Reading a nanobody interface with HypA

The target is HypA, a nickel metallochaperone for hydrogenase maturation, from a Candidatus Bathyarchaeota archaeon.

Target sequence: MRNQKKSSRSILVRKVEEFLSQGRNKFYLREIVEEAHVSLIDAENFFLPLLKEHEVKGFLEVRCPTCEAELGTYKRYPEIPEELFCEFCETEFPRSSEYVEIVLEVVGKFFRATKDFSTFNSKKTHKNGNEQIIERCY

The starting binder is a nanobody: QVQLVESGGGLVQAGGSLRLSCAASGSISSIKVMGWYRQAPGKQRDFLAVITSRGRTRYADSVKGRFTISRDNAKNTAYLQMNSLKVEDTAVYYCAALTEDDPSVPYWGQGTQVTVSS

Structure prediction before any mutation:
Amino acid sequence: MRNQKKSSRSILVRKVEEFLSQGRNKFYLREIVEEAHVSLIDAENFFLPLLKEHEVKGFLEVRCPTCEAELGTYKRYPEIPEELFCEFCETEFPRSSEYVEIVLEVVGKFFRATKDFSTFNSKKTHKNGNEQIIERCY
Amino acid sequence: QVQLVESGGGLVQAGGSLRLSCAASGSISSIKVMGWYRQAPGKQRDFLAVITSRGRTRYADSVKGRFTISRDNAKNTAYLQMNSLKVEDTAVYYCAALTEDDPSVPYWGQGTQVTVSS
């Protein structure tokens, strides 16, 4: 039988469950990538379907490039002002994706989705058993 | 959570120097950045300088060349060396800090009075 290595998906599920058990329903995409030691692409592939199905919300947090103060949150990149001012250190800087963190917020049902994975997967699911099962019905 | 205590304020003659200290104490989270501000009577609070945990600094134009911010990460303490003081530097000086846990809302000290006499 093949040795089963932990998938990026199972690692990401566990990390999110860990955050939730600590009372955290919001976290940075970068934070998950760093703590779970997964690729950014794997993390994005894990969360994109959850965003599409509204199991997770996403928004953008602007950070000052000088002092890293959090300056504001936005739903979409074009809503970020083209010129920004940090009230903490008075740095003026243009909008740039490098000053933006992606924040993920678990909406209500993540625990049910992740806990029901094997049950839902062993019954009749909307999706054939692969990564999308976690996304929609876990 | 975090408390900030400024010290080192007082009366000084114009042209003189003064060194302020800001000691941070309390629980847990890393101090991401520390800064100095001041407020003169009837005026808005002015930004003076910040220093990050990695030593990056930024100064207000009004104090560049006269003020130097520094930091001792082991002691969670920031310092403001103020040289060539002017009467216009008379104000209450405040320390502020941002933590990794809540980088949008600073903690503030109670302030220390600096009075520059002519």

The starting site centres on two stretches of the target, P65 to E70 and F88 to T91, mostly loop, where cysteines and an aromatic ring lie among glutamates. Numbering runs sequentially along each chain, not by an antibody scheme. All structures and outcomes here are computed, not measured. Each candidate carries substitutions in the binder and is compared with the parent sequence, the best design so far.

Does V33S, in CDR1, bind more tightly than the parent sequence? Prediction: yes, it does. Valine packs against target C67 and F88. Serine gives up F88 but hydrogen-bonds to the C67 backbone, and binder V50 now reaches C67 too. A small hydroxyl seems well suited to this exposed backbone. S33 is carried forward.

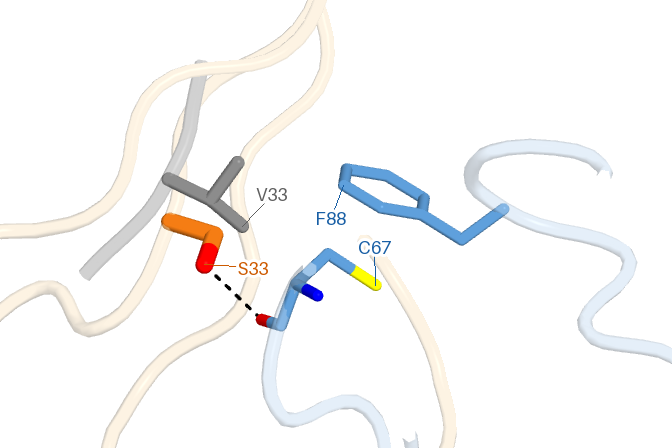
V33S beside target C67 and F88, with the old side chain gray, the new one orange and target residues blue. Dashes in these pictures mark polar contacts in a single prediction; the text follows the consensus of the predictions, so the two can differ.

Would P106D, in CDR3, be a gain or a loss? Prediction: a large loss. Proline rests on target F88, whereas the aspartate candidate cannot be placed with confidence. A negative charge is plausibly unwelcome beside an aromatic ring on an acidic surface.

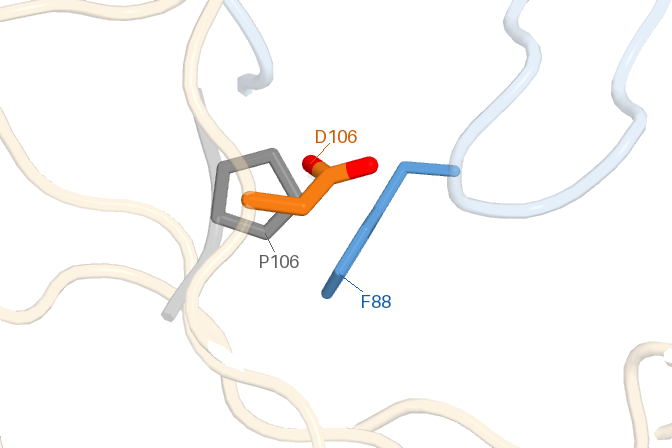
P106D near target F88, with the candidate laid onto the earlier pose.

Where does T52R with R56F, both in CDR2, land relative to the parent sequence? Prediction: far below it. Binder T52 and R56 pack against target C67 and T66, respectively, and no reliable pose emerges after the change. Arginine may crowd the loop, but either substitution could be responsible.

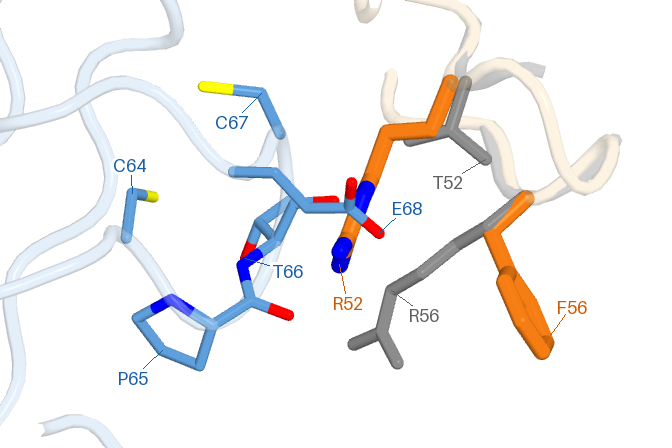
T52R and R56F laid onto the earlier pose, beside target C64 to E68.

What do R56N and R58Q, in CDR2, do to affinity? Prediction: they lower it. Both arginines touch target T66, and R58 also hydrogen-bonds to T91 and the backbone of C89 and E90. The candidate's pose is uncertain, but shorter, neutral amides may lack the reach and charge for these contacts.

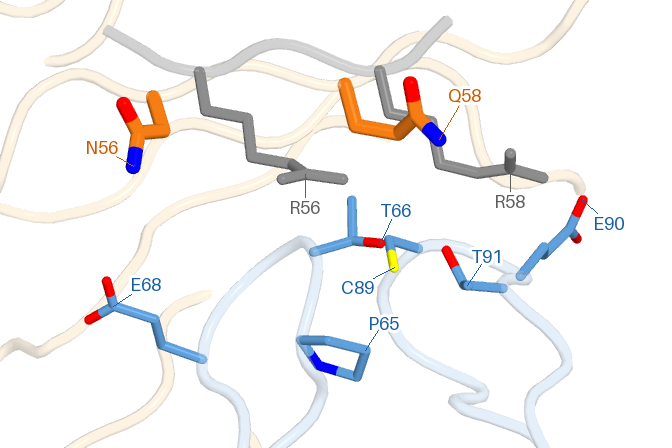
R58Q and R56N near target T66, C89, E90 and T91.

Briefly, what about R58K in CDR2 with P103L in CDR3? Prediction: binding improves. Lysine keeps arginine's hydrogen bonds, and leucine keeps proline's backbone bond to target E70, though each loses a packing contact. Binder K32 is also no longer close to the like-charged target R63. That relief may help, but the contacts single out neither substitution. Both are carried forward.

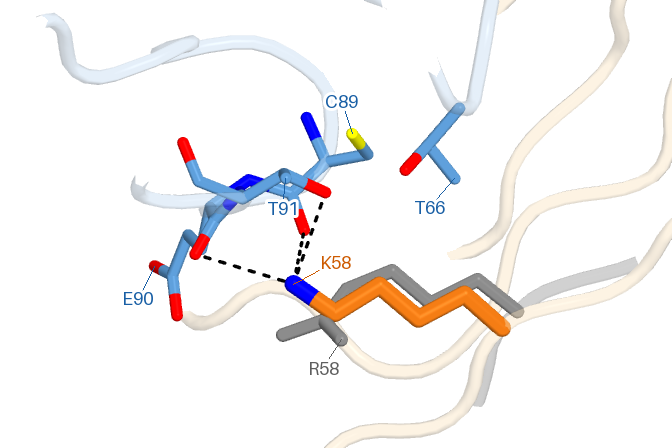
R58K beside target T66, C89, E90 and T91.

Does R56Q with L103E tighten binding? Prediction: no, binding is weaker. Glutamine loses arginine's hydrogen bond to the target P65 backbone and only grazes T66. Glutamate keeps the E70 backbone bond and forms a salt bridge with target R63, but also approaches the negative E61. A new salt bridge need not outweigh what accompanies it.

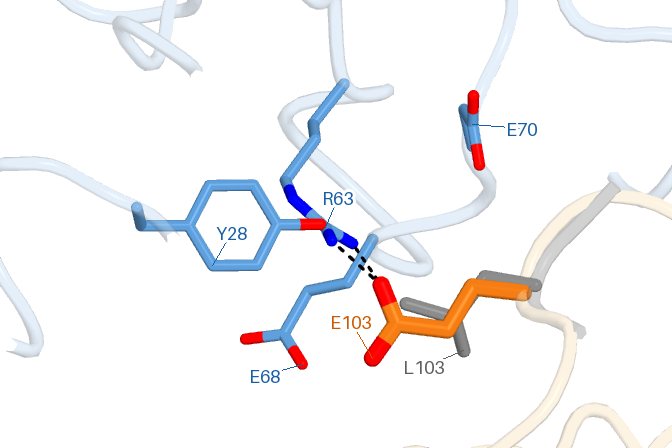
L103E among target Y28, R63, E68 and E70.

Are L98I, D102H, S104I and P106T, all in CDR3, a gain or a loss? Prediction: a gain. The pose shifts. Binder D102 sits near the like-charged target E70, whereas H102 packs against and hydrogen-bonds to target R24 and E31. I104 extends serine's lone E70 contact to Y28, R63 and A69, adding a backbone hydrogen bond to Y28. I98 trades target F88 for C67, and T106 stays on F88.

Binder E100 also gains a salt bridge with target R30, while V50 and R56 lose contacts. The wider CDR3 footprint probably explains the gain, which belongs to the group. All four are carried forward.

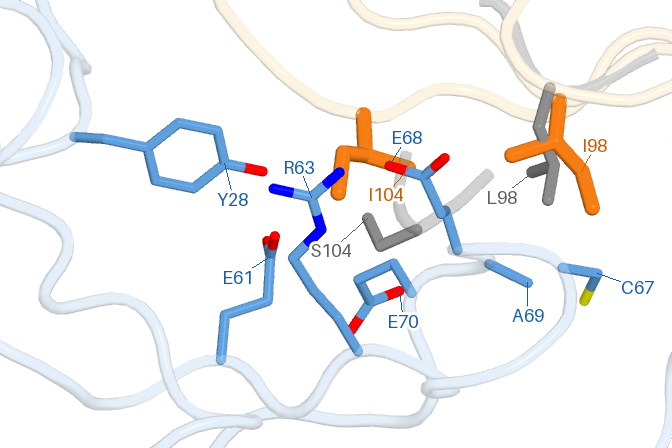
S104I and L98I near target Y28, R63, C67, A69 and E70, with the old binder laid onto the new pose.

Where does K58T land? Prediction: below the parent sequence. Lysine hydrogen-bonds to the target C89 backbone, while threonine scarcely reaches T66 or C89. Binder I104 also loses target A69. Position 58 appears to favor a long, positive hydrogen-bond donor.

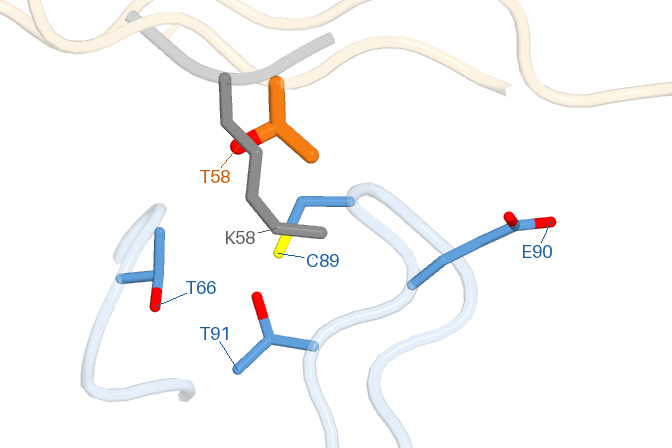
K58T beside target T66, C89, E90 and T91.

What does S33F do to affinity? Prediction: it lowers it sharply. Serine fits against target C67 and bonds to its backbone; with phenylalanine there is no dependable pose. The ring cannot make that bond and is probably too bulky.

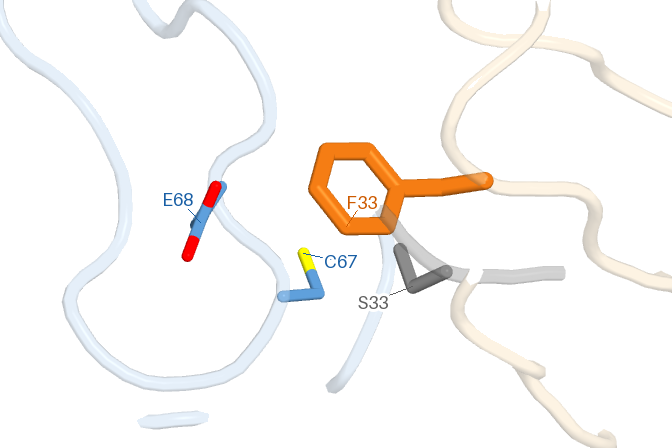
S33F beside target C67 and E68.

And I104V with T106N? Prediction: binding improves. Valine sheds packing on target Y28 and A69 but keeps the backbone bond to Y28. Where threonine touches only target F88, asparagine adds A69, E70 and a hydrogen bond to the E70 backbone. Binder A96 and I98 gain F88, although I98 leaves C67. The pair seems to seat CDR3 better across both target loops, and both are carried forward.

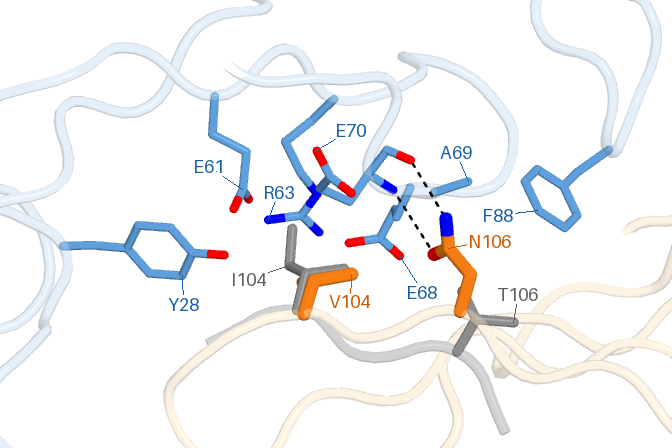
I104V and T106N among target Y28, R63, A69, E70 and F88.

Does the candidate with S33I, I98V, H102Y and L103F bind more tightly? Prediction: no, far more weakly. I33 loses the backbone bond to target C67, V98 loses F88, and Y102 touches R24 without histidine's hydrogen bonds to R24 and E31. F103 keeps leucine's packing on target K26, F27 and Y28 and adds the target's V103. That extra packing apparently cannot offset the combined losses.

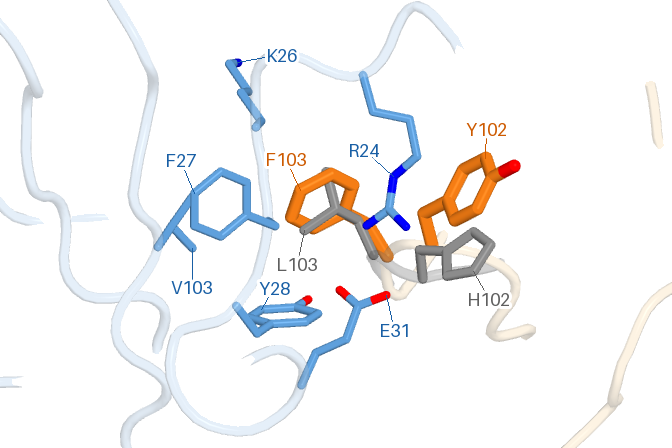
L103F and H102Y near target R24, K26, F27, Y28, E31 and V103.

Would L103A with N106Y be a gain or a loss? Prediction: a large loss. Alanine gives up leucine's packing along target K26 to Y28, only brushing Y28, and binder V104 loses its backbone bond there. Tyrosine retains the bond to the target E70 backbone but no longer packs on E70. The loosened grip on the Y28 strand is a likely cause, though neither change is tested alone.

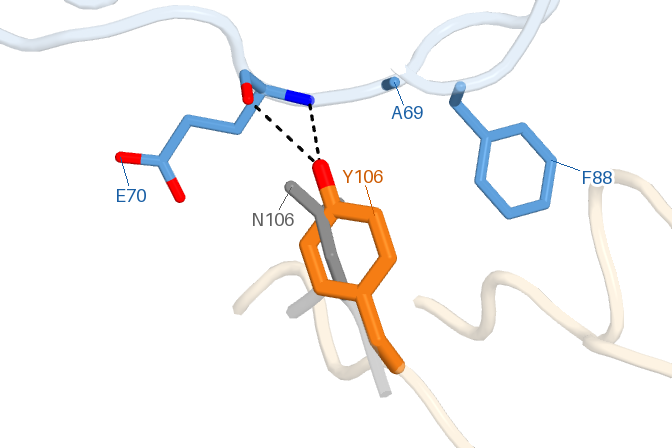
N106Y beside target A69, E70 and F88.

Where does V104I with N106I land? Prediction: far below the parent sequence. I104 keeps valine's contacts and adds target A69, but I106 retains only F88, losing A69, E70 and the hydrogen bond. Binder A96 and I98 lose F88 as well. Since I104 served in an earlier parent sequence, suspicion falls mainly on position 106.

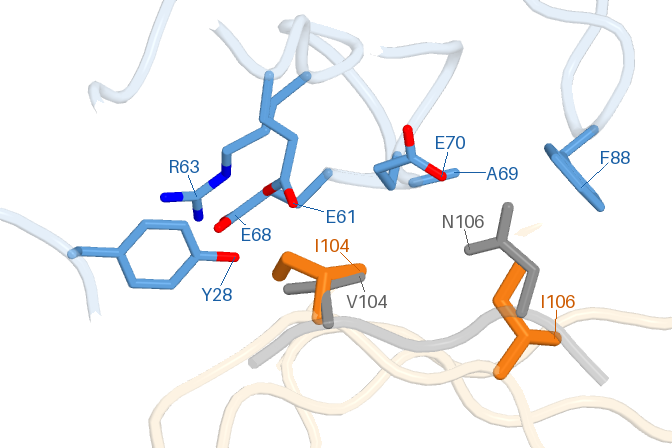
V104I and N106I among target Y28, R63, A69, E70 and F88.

What do H102D and V104S do to affinity? Prediction: they lower it greatly. Restoring these starting residues shifts the pose. D102 abandons target R24 and E31 and barely meets E70, while S104 bonds through its backbone to E70 instead of Y28. Binder K32 again approaches target R63. Together, H102 and V104 seem to hold CDR3 in its broader arrangement.

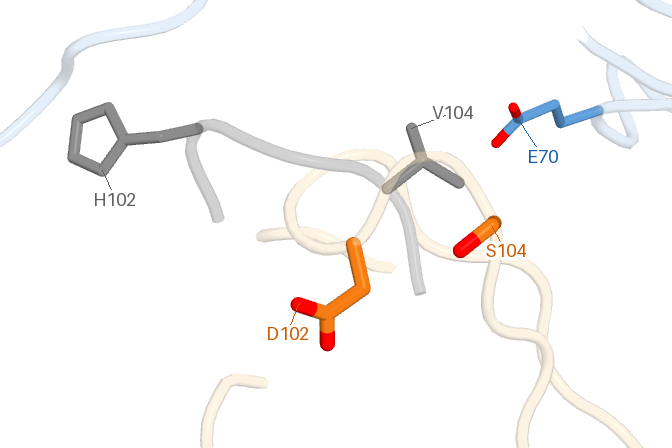
V104S and H102D near target E70, with the old binder laid onto the new pose.

Briefly, what of S33D, V50L, L103I and V104T? Prediction: binding is badly impaired. In the parent sequence these positions meet target C67, C89, the Y28 strand and R63, respectively. The candidate has no trustworthy pose, so contacts cannot explain the result, though aspartate may be repelled near target E68.

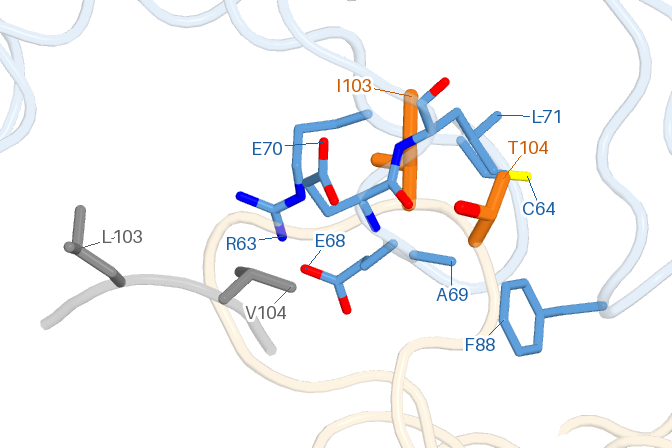
L103I and V104T laid onto the earlier pose, near target R63, E68, A69 and E70.

Does the candidate with S33P, V50I, E100Y and N106L bind more tightly? Prediction: no, much more weakly. Its placement is uncertain. Proline and leucine lack the side-chain donors that serine and asparagine offer the target C67 and E70 backbones, tyrosine cannot replace the salt bridge to R30, and isoleucine adds bulk at C89. Any of these could contribute.

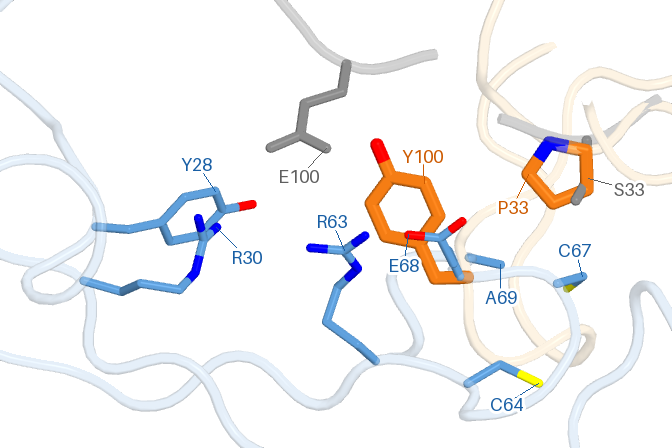
E100Y and S33P laid onto the earlier pose, near target R30, C67 and E68.

The best design overall carries V33S, R58K, L98I, D102H, P103L, S104V and P106N. It is predicted to bind far better than the start, with a confidently modelled interface.

Final sequence: QVQLVESGGGLVQAGGSLRLSCAASGSISSIKSMGWYRQAPGKQRDFLAVITSRGRTKYADSVKGRFTISRDNAKNTAYLQMNSLKVEDTAVYYCAAITEDHLVVNYWGQGTQVTVSS

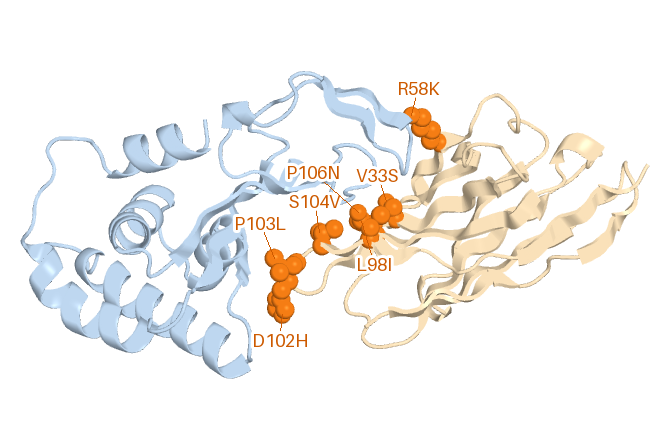
The final complex, with the target pale blue, the binder pale orange and side chains that differ from the start as orange spheres.

What, then, does this target want? The predictions favor surrounding target F88 with binder Y37, F47, A96, I98, N106 and W108, and offering donors to exposed target backbone: a small serine at 33 for C67, a long lysine at 58 for C89, and asparagine at 106 for E70. With less certainty, since they changed in groups, they favor histidine at 102 for target R24 and E31, leucine at 103 along K26 to Y28, and a compact hydrophobe at 104. Salt bridges from binder E100 to target R30 and from binder R45 to target E87 complete the interface.

The predictions argue against bulk at 33, a short side chain at 58 and negative charge at 106. More tentatively, they discourage trimming 103, or trading the hydrogen bonds at 102 and 106 for hydrophobic contact alone.